# Mutating an antibody Fv against an HPt domain-containing protein

The target, an HPt domain-containing protein from Planctomycetota, had this sequence: MTATTVATGPIYSTFGDDPDMGELVDMFVGEIPDRIAALEAQFAEGDLTRLGQTAHQLKGAAGSYGFPCVTPVAARVEAAAKGNEPEDRVREALDELVAMCGRMRAGAGQ

The starting antibody had these heavy (VH) and light (VL) variable domains: VH: EVQLVESGGGLVQPGGSLRLSCAASGFTHSSSRMHWVRQAPGKGLEWVASIISSGKNTYYADSVKGRFTISADTSKNTAYLQMNSLRAEDTAVYYCARVDFTKKSFLGLAYWGQGTLVTVSS VL: DIQMTQSPSSLSASVGDRVTITCRASQSDFVRFAWYQQKPGKAPKLLIYSANKLASGVPSRFSGSRSGTDFTLTISSLQPEDFATYYCQQVDLLSPFRVTFGQGTKVEIK

Folding the sequences together gives this model.
């Protein structure tokens, strides 16, 4: 039933049609570029403690603002960082999170 | 003319309950979105609770979580704050407030009611 | 949790003075920031939202700015009607959603 695709299109919040939640979703999506930059800097510095903390915050917030598909991806980064997994494993998990975050959009889908 | 009017404040003993109402009028659209902020006598502002959309997106300060419940009836343009297990430290003027829906204020509260006093005293 | 430190707690100033009030967050967050004015017996009045945008009807002598975790309200030339208490506010969108007010700054006539 569901086609296996490389998901490349925009991801909209499940609250995108909600006239009251729209402003909060806008605020959350507007923070994402800085969160990506923080994740990349923390990885480059080898600061797995902060990397895990930032991933944890995204894991908790993503579902609250209607991006449930981000939650398991953020959870993998958190687990890899907190588990002190090899750098390649942490990088792979982080790449998936960064790619997914880059697709997030405010507003309702077309 | 937009207006927010709180009601339901009063004197109550510790452990008691009160229900506050916030009636909104003059807004160009209906919304469940409302915020409660309190101010103890001589003290600063303290956020209490927010309802962002009908029934599912409610948030509470740690000091009231589990005791207070925010709700809204969008058809009446009214929000409510049910306050249970009241304590002396809940004594305050309770304001309801709203953002300006015509702007991306990002929780800049442009509209405030006059406040309703809740006194919790034995 | 984001903790806010608002300073000073009070100040005395003369009409025409430049007044600066600072609110400092305990961590670098990408949240929205607002300033309120409150006179005795009245509800607060929104002055500044989104750190630097003037609310409707607010005189241009009020301005807001942000530098990192420091958020500043400036009154360029204090007027008699500006003697009041001022509060900063920020919204933390990360889980859980939270709104925080500063402790207030009372501006008194000298």
């Amino acid at each position: 039933m569901t086609a296996t695709t490389v998901a490349t299109g925009p991801i909209y919040s499940t609250f995108g049609d909600d006239p009251d939640m729209g402003e909060l979703v806008d605020m959350f999506v507007g923070e994402i570029p800085d969160r990506i930059a923080a994740l990349e800097a923390q990885f480059a510095e080898g600061d797995l403690t902060r990397l895990g903390q930032t991933a944890h915050q995204l894991k908790g917030a993503a579902g609250s603002y209607g991006f449930p598909c981000v939650t398991p991806v953020a959870a993998r980064v958190e687990a890899a960082a907190k588990g002190n997994e090899p750098e390649d494993r942490v990088r792979e998990a982080l790449d998936e999170l960064v790619a997914m975050c880059g697709r997030m959009r405010a507003g309702a889908g077309q | 003319e937009v207006q927010l009017v709180e009601s339901g404040g009063g004197l109550v003993q510790p452990g008691g309950s009160l229900r506050l109402s916030c009636a909104a009028s003059g807004f160009t659209h209906s919304s469940s979105r409302m915020h409660w902020v309190r101010q103890a006598p001589g003290k600063g502002l303290e956020w209490v609770a927010s309802i962002i959309s009908s029934g599912k997106n409610t948030y509470y300060a740690d000091s009231v979580k589990g005791r207070f419940t925010i709700s809204a009836d969008t058809s009446k343009n009214t929000a409510y704050l049910q306050m249970n297990s009241l304590r002396a430290e809940d004594t305050a003027v309770y304001y309801c407030a709203r953002v300006d829906f015509t702007k991306k204020s990002f929780l800049g509260l442009a509209y405030w009611g006059q406040g309703t006093l809740v006194t919790v005293s034995s | 949790d984001i903790q806010m430190t608002q300073s000073p707690s009070s100040l005395s100033a003369s009409v025409g003075d430049r007044v600066t009030i600072t609110c400092r967050a305990s961590q670098s967050d990408f949240v929205r920031f607002a300033w309120y004015q409150q006179k005795p017996g009245k509800a607060p009045k929104l002055l500044i939202y989104s750190a630097n945008k003037l609310a409707s009807g607010v005189p241009s002598r009020f301005s807001g700015s942000r530098s990192g975790t420091d958020f500043t309200l400036t009154i360029s030339s204090l007027q008699p009607e500006d003697f009041a208490t001022y509060y900063c506010q920020q919204v933390d969108l990360l889980s859980p959603f939270r709104v925080t007010f500063g402790q207030g700054t009372k501006v008194e006539i000298k």

Numbering runs sequentially along each chain, without an antibody numbering scheme. Antibody residues are labelled heavy or light, and all others belong to the target.

The site combined a loop, including Phe15, Asp18, Asp20 and Met21, with a helical surface. There, nonpolar residues such as Leu24, Met27 and Phe28 accompanied the charged Glu23, Glu31, Asp34 and Arg35, with Gln57, Ser64 and Tyr65 further along the sequence. At the start, the heavy chain mainly engaged the loop and Glu23, while the light chain lay against the helices.

Every structure and outcome here was computed rather than measured, with effects on binding read from how the modelled interfaces scored. Each design was made from, and compared with, the best one so far, called the template.

## Design 1: heavy S53H + light F30Y

This pair was inferior to the starting antibody by the score. Heavy Ser53, in CDR-H2, had donated a hydrogen bond to Asp18, and light Phe30, in CDR-L1, had rested against Glu31, Asp34 and Arg35. Histidine is much bulkier than serine, and tyrosine adds a hydroxyl that needs room and a partner. Either might have disturbed the fit, but the variant could not be placed reliably on the target, so its contacts were unknown. The template stayed.

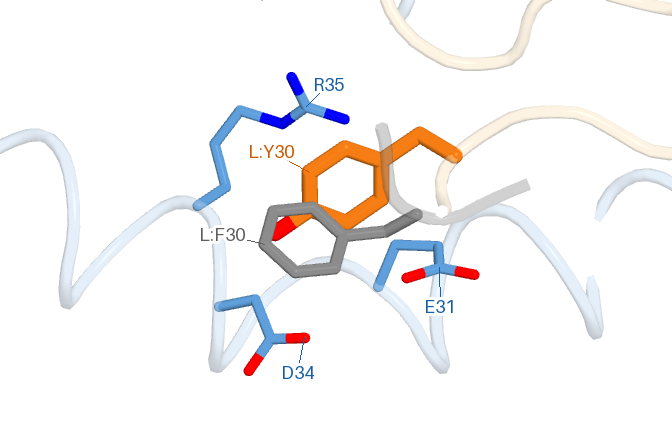
Light F30Y beside Glu31, Asp34 and Arg35, with the old side chain in gray, the new one in orange and target residues in blue. Here and below, any dashes link polar atoms that lie close in one sampled model; a bond that most other predictions lack is treated as absent in the text.

## Design 2: heavy S31N + heavy F106V

A weaker binder was expected from these mutations, and they were dropped. Heavy Ser31, in CDR-H1, had hydrogen-bonded to Asp20. Heavy Phe106, in CDR-H3, had lain against Glu23 and Met27 and made a backbone hydrogen bond to Glu23. Valine lacks the reach and flat face of an aromatic ring, and asparagine holds its polar group further out than serine. With no trustworthy model of the complex, these remained only possible explanations.

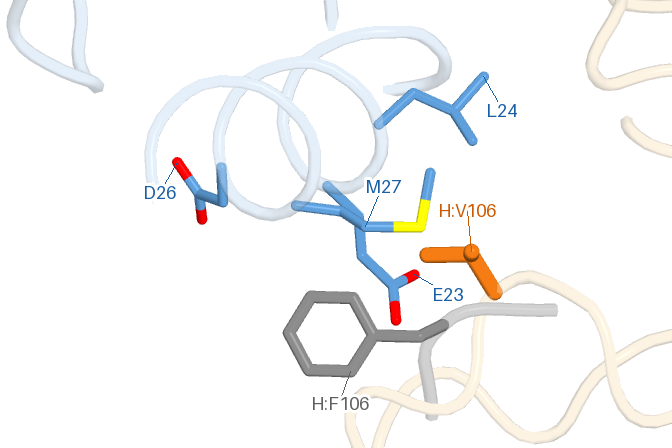
Heavy F106V with target Glu23, Leu24, Asp26 and Met27.

## Design 3: heavy S32R + light S95Y

The score put this design below the template, which was kept. Heavy Ser32 had held Asp20 through both backbone and side-chain hydrogen bonds, whereas light Ser95, in CDR-L3, had no consistent partner. Arginine beside an aspartate looks attractive on charge alone, but a long side chain may not fit where a serine sits close. The binding mode was too uncertain to test that idea or to clear the tyrosine of blame.

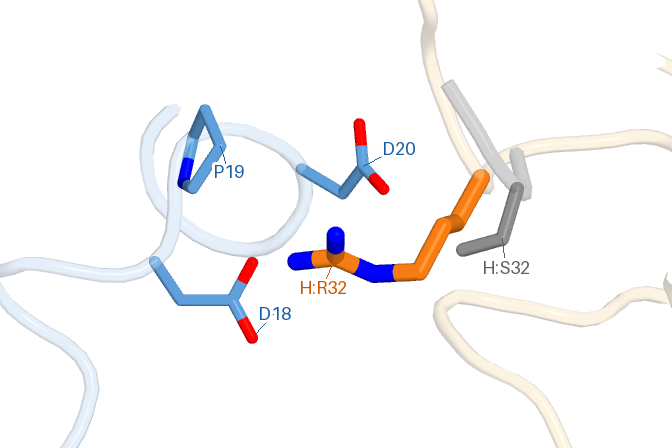
Heavy S32R near Asp18, Pro19 and Asp20, with the variant superimposed on the earlier design's pose.

## Design 4: heavy L107Y + light L93W

These substitutions were predicted to weaken binding and were not retained. Heavy Leu107 had only grazed Glu23. Light Leu93 had been more involved, contacting Met27 and Tyr65 and hydrogen-bonding to Tyr65 through its backbone. Larger aromatic side chains can bury more surface only if there is space for them. Crowding was therefore plausible, although no dependable pose emerged to show it.

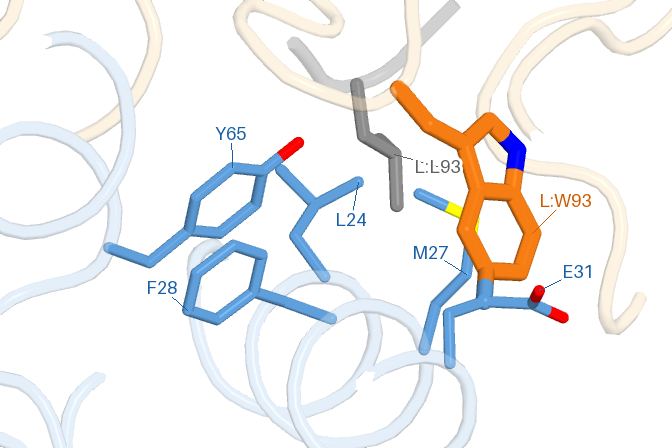
Light L93W among target Leu24, Met27, Phe28, Glu31 and Tyr65.

## Design 5: light Q27L + light F33L + light P96L

This design was superior by the score and became the template. None of the original residues had touched the target consistently. Afterwards, light Leu96 in CDR-L3 packed against Leu24, a natural hydrophobic pairing. Light Leu27 merely brushed Arg50 and Gln57, and light Leu33 made no lasting contact.

The antibody also shifted on the target. Light Leu94 reached Ala61 and light Phe97 reached Ser64, while heavy Phe106 and light Arg32 left Met27, and light Phe30 left Glu31. In the new pose, light Arg32 formed a salt bridge with Glu31. Replacing proline may have let CDR-L3 settle better on the helices, but the credit belonged to the mutations as a group.

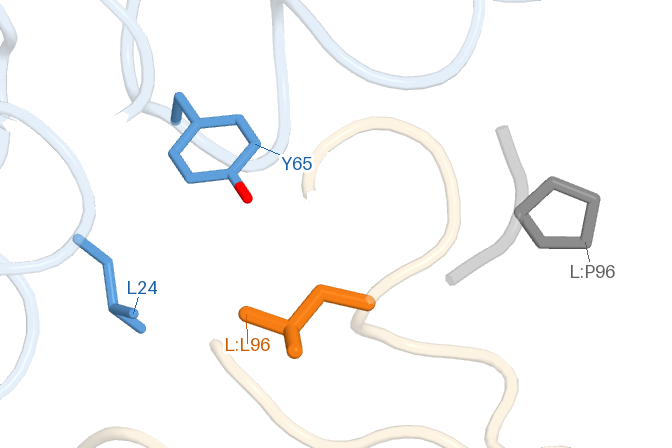
Light P96L with Leu24 and Tyr65, the old binder overlaid on the new pose.

## Design 6: heavy S53G + heavy K103T

The score was essentially unchanged, so the template stood. Glycine at heavy 53 gave up the hydrogen bond to Asp18 and only skimmed Asp18 and Asp20. Threonine at heavy 103 lost the lysine's faint contact with Glu23. Unless the changes offset each other, neither side chain contributed much, a reminder that a modelled hydrogen bond can be dispensable.

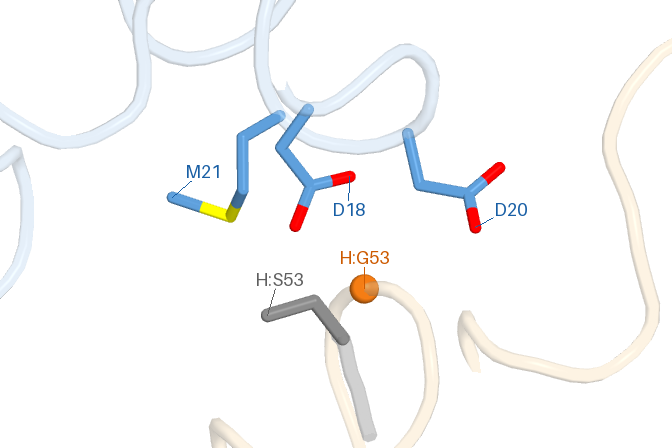
Heavy S53G next to target Asp18, Asp20 and Met21.

## Design 7: heavy H29K + light R32P + light L96P

A much weaker binder was expected here, and the design was discarded. Heavy His29 had no regular target contact, but light Arg32 had supplied the salt bridge to Glu31 and light Leu96 had covered Leu24. Proline carries no charge, has little reach and restricts the backbone. The prolines thus seemed the likelier culprits, though the prediction yielded no credible complex in which to check.

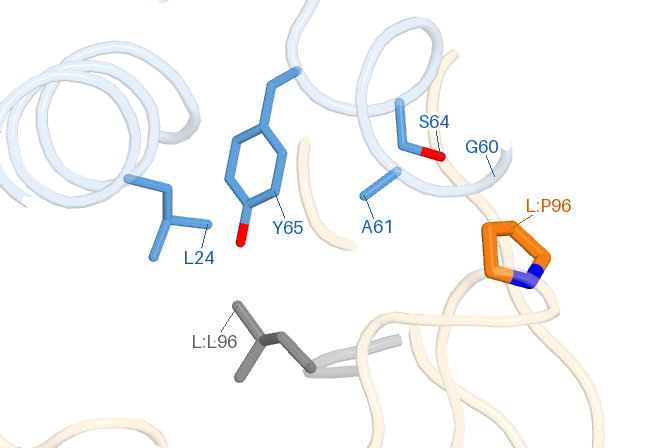
Light L96P near Leu24, Ala61, Ser64 and Tyr65, with the variant placed on the earlier design's pose.

## Design 8: light L27I + light R32S

By the score, this pair was far inferior, and the template was unchanged. Light Ile27 lost the marginal contacts with Arg50 and Gln57. Light Ser32, short and neutral, could not replace the salt bridge to Glu31.

The pose moved as well. Heavy Ile52 picked up Asp20, heavy Lys104 paired with Asp26 and heavy Phe106 regained Met27. Meanwhile light Phe30 came away from Asp34, light Leu96 from Leu24 and light Phe97 from Ser64. Together with design 7, this suggested that light Arg32 helped anchor the light chain, although it was never mutated alone.

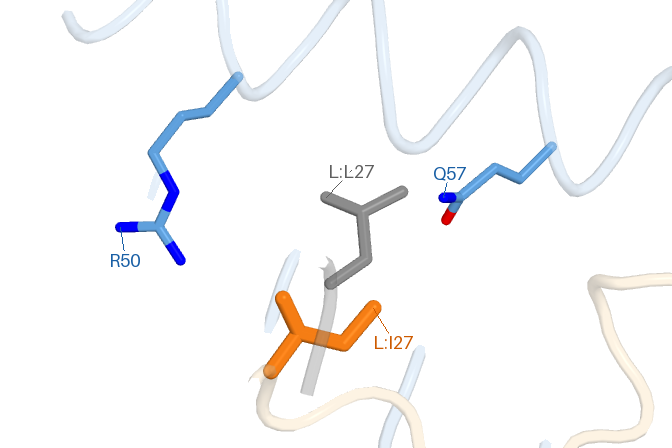
Light L27I with target Arg50 and Gln57.

## Design 9: heavy G55N + heavy F101S

These mutations gave what was expected to be a stronger binder, and both entered the template. Heavy Asn55, in CDR-H2, lay against Phe15, where glycine had offered no side chain. Heavy Ser101, in CDR-H3, gave up the phenylalanine's glancing contacts with Asp20 and Glu23.

The hydrogen bonds around the target loop were rearranged. Those from heavy Ser32 to Asp20 and heavy Ser53 to Asp18 disappeared, and heavy Ser54 took over, bonding to both aspartates and also engaging Asp20 through its backbone. A small hydroxyl-bearing residue suits closely spaced carboxylates, so this arrangement may have explained the gain. Which mutation brought it about was unresolved.

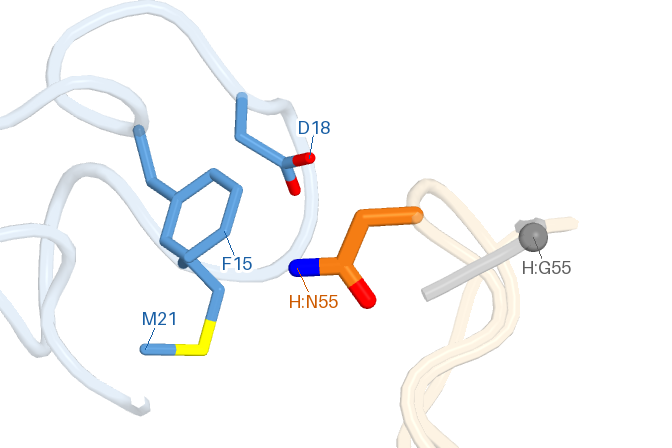
Heavy G55N beside target Phe15, Asp18 and Met21.

## Design 10: light F30Y + light D92N + light L94I

Despite their conservative look, these changes were far inferior by the score and were set aside. Light Asp92, in CDR-L3, had formed a salt bridge with Arg35, which neutral asparagine lost. Light Leu94 had nestled among Phe28, Arg35, Gln57, Leu58 and Ala61. Isoleucine, which branches nearer the backbone, no longer reached Leu58 or Ala61.

Light Tyr30 kept Asp34 and Arg35 and added Glu31. Elsewhere, light Leu93 gained packing with Tyr65 and light Phe97 lost Met21. The missing charge pair and poorer hydrophobic fit probably outweighed the additions, though the tyrosine, also present in design 1, could not be ruled out.

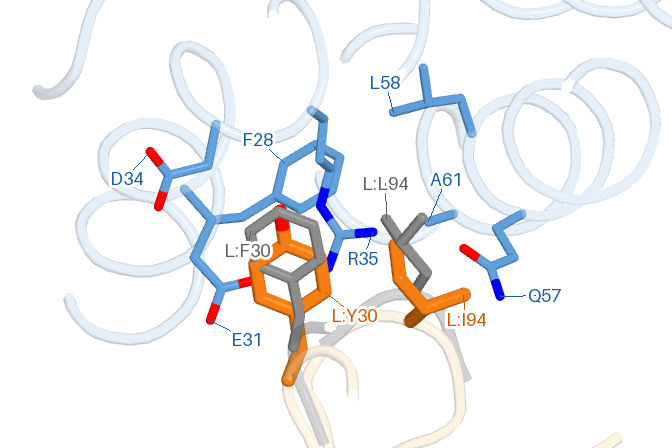
Light L94I + light F30Y with Phe28, Glu31, Asp34, Arg35, Gln57, Leu58 and Ala61.

## Design 11: heavy S53T + heavy S54I

Predicted binding was weaker, so both serines stayed. Heavy Ser53 had been only marginally in touch with Asp20, and threonine made no stable contact. Heavy Ile54 lost all the serine's hydrogen bonds to Asp18 and Asp20 and just grazed Asp18. Heavy Ile52 also slipped off Met21, while light Leu96 gained Tyr65. The most likely cost was placing a hydrocarbon side chain where carboxylates needed a donor.

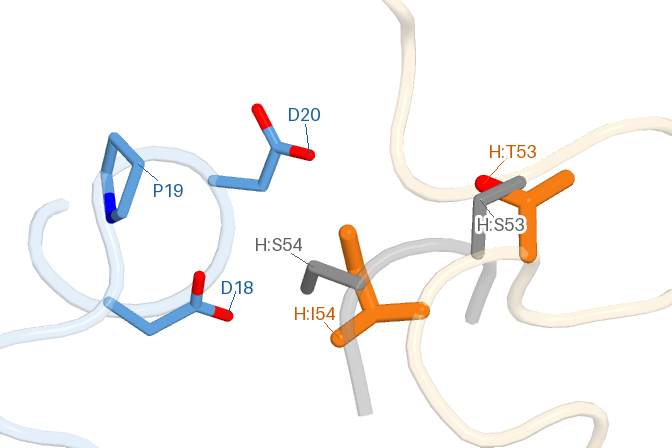
Heavy S54I + heavy S53T next to Asp18, Pro19 and Asp20.

## Design 12: heavy Y59T + heavy L107F

This combination scored as inferior and was not adopted. Heavy Tyr59, in CDR-H2, had hydrogen-bonded to Ser64, which the shorter threonine did not reach. Heavy Phe107 packed against Leu24 and Met27, where leucine had only brushed them.

Heavy Phe106 gained Glu23, light Arg32 gained Met27 and light Leu93 gained Tyr65, but light Leu96 lost Leu24 and light Phe97 lost Ser64. The new ring may have competed with CDR-L3 for the same surface, or the missing tyrosine may have mattered more.

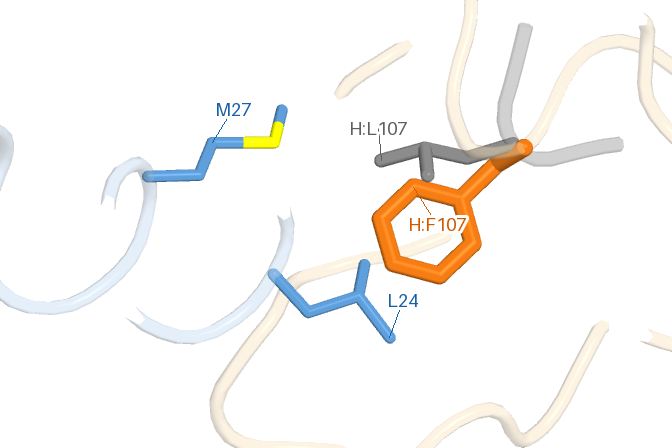
Heavy L107F against target Leu24 and Met27.

## Design 13: heavy T102K + heavy S105K

The double lysine design was superior by the score and replaced the template. Neither CDR-H3 position had a persistent target contact before or after, so the contacts did not explain the result. Extra positive charge could have complemented this acidic part of the target at a distance, or altered the loop's conformation, but both ideas were conjecture.

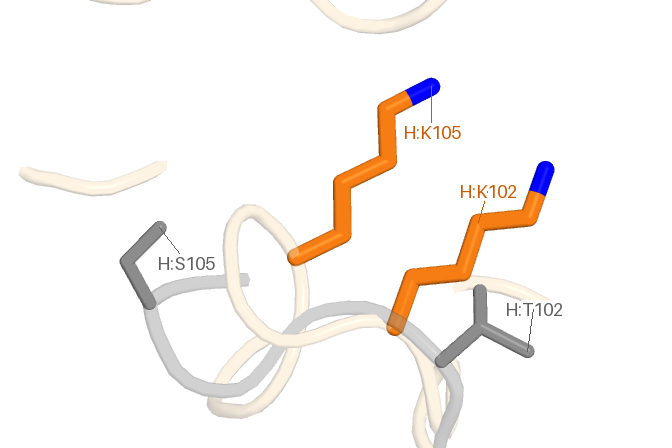
Heavy S105K + heavy T102K, with the old binder overlaid on the new pose and no target residue near enough to draw.

## Design 14: heavy S32D + heavy I52T + heavy Y59H

This variant was expected to be a weaker binder and went no further. Heavy Ser32 had lightly touched Asp20, and aspartate there brought like charges close together. Heavy Thr52 retained the isoleucine's contact with Met21 and added Asp20. Heavy His59 preserved the hydrogen bond to Ser64 but lost the tyrosine's packing, and heavy Asn57 gained a hydrogen bond to the Ser64 backbone. Repulsion from Asp20 was the most evident liability, although it was not isolated.

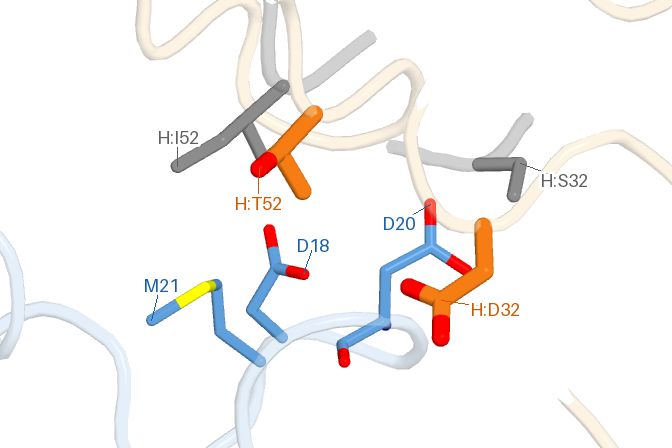
Heavy I52T + heavy S32D beside Asp18, Asp20 and Met21.

## Design 15: heavy I52F + heavy N57D

The score favored the template over this pair. Heavy Phe52 contacted Met21 just as isoleucine had. Heavy Asp57 formed a hydrogen bond to Ser64, where asparagine had only skimmed Phe15 and Ser64. These contacts did not account for the decline. Adding negative charge against an acidic site, or partly burying a carboxylate, might have cost more than the bond returned.

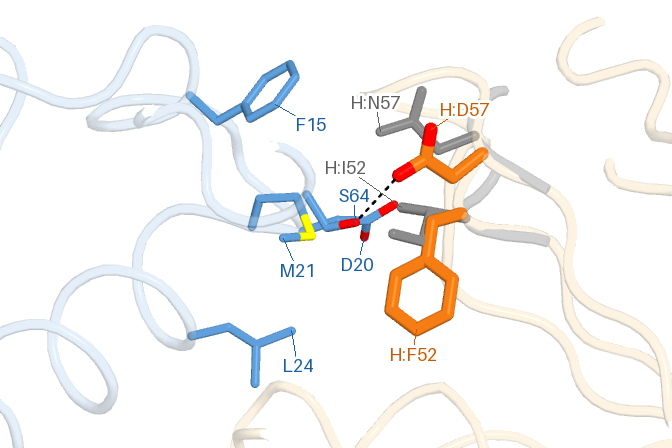
Heavy I52F + heavy N57D with Phe15, Asp20, Met21, Leu24 and Ser64.

## Design 16: heavy I52F + heavy S101L

Expected binding was about the same, and the template was retained. Heavy Phe52 now covered Leu24 as well as Met21, and heavy Leu101 reached Glu23 and Leu24, which serine had not. Hydrogen bonds appeared from heavy Ser32 to Asp20 and from heavy Asn57 to the Ser64 backbone. However, heavy Ser54 lost its bond to Asp18 and heavy Asn55 left Phe15. The added packing seemed to be offset by a looser hold on the target loop.

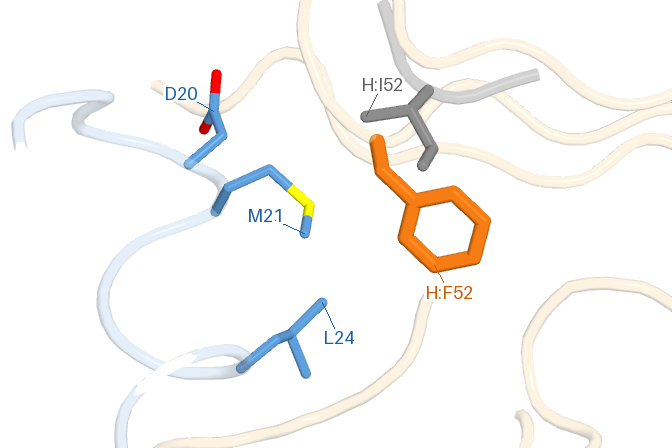
Heavy I52F with target Asp20, Met21 and Leu24.

## Design 17: heavy S54I + heavy S101L

This design was far inferior by the score and was rejected. Heavy Ile54 leaned on Phe15 and Asp18, but lost the serine's hydrogen bonds to Asp18 and Asp20 and its packing with Pro19 and Asp20. Heavy Leu101 lay against Asp20, a poor partner for a nonpolar group, and heavy Ser32 gained a hydrogen bond to that aspartate. Since heavy S101L had been tolerated in design 16 and heavy S54I had also appeared in the inferior design 11, losing the serine was the likelier cause.

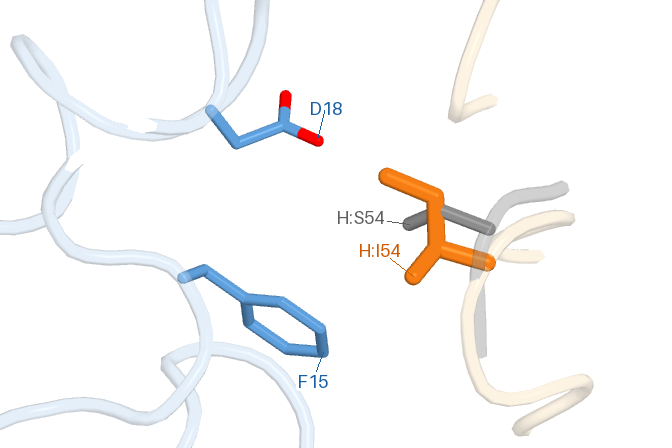
Heavy S54I near Phe15 and Asp18, with the old binder superimposed on the new pose.

## The resulting antibody

Design 13 was the best overall, far superior to the start by the score and with a confidently predicted interface. It carried light Q27L + F33L + P96L and heavy G55N + F101S + T102K + S105K.

Its sequence was: VH: EVQLVESGGGLVQPGGSLRLSCAASGFTHSSSRMHWVRQAPGKGLEWVASIISSNKNTYYADSVKGRFTISADTSKNTAYLQMNSLRAEDTAVYYCARVDSKKKKFLGLAYWGQGTLVTVSS VL: DIQMTQSPSSLSASVGDRVTITCRASLSDFVRLAWYQQKPGKAPKLLIYSANKLASGVPSRFSGSRSGTDFTLTISSLQPEDFATYYCQQVDLLSLFRVTFGQGTKVEIK

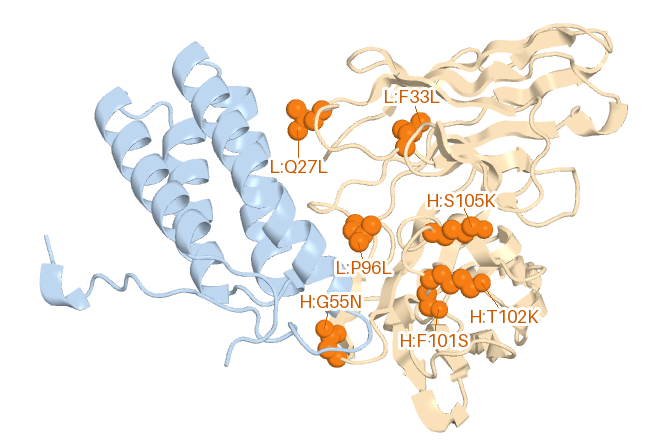
The whole final complex, with the target in pale blue, the binder in pale orange and side chains that differ from the start as orange spheres.

## What this target wants from a binder

On the helices, the predictions favored a hydrophobic CDR-L3. Light Leu94 fitted among Phe28, Leu58 and Ala61, light Leu93 met Met27, light Leu96 covered Leu24, and light Phe97 spanned Met21, Leu24, Ser64 and Tyr65. Complementary charges accompanied this patch, with light Arg32 opposite Glu31 and light Asp92 opposite Arg35, while light Phe30 lay over Asp34, Arg35 and Ala38.

At the acidic loop, they favored a small hydrogen-bond donor, heavy Ser54, for Asp18 and Asp20. Around it, heavy Asn55 met Phe15, heavy Ile52 met Met21 and heavy Tyr59 reached Ser64. Heavy Phe106 supplied a ring against Glu23 and Leu24, and additional CDR-H3 lysines were favored without direct contact.

The predictions disfavored designs that removed either light-chain salt bridge, put a hydrophobic residue at heavy 54, added negative charge near Asp20 or changed the shape of the CDR-L3 leucines. Extra contacts brought no predicted benefit when established ones were lost in exchange. Because mutations always came in groups, these preferences remained inferences about individual positions.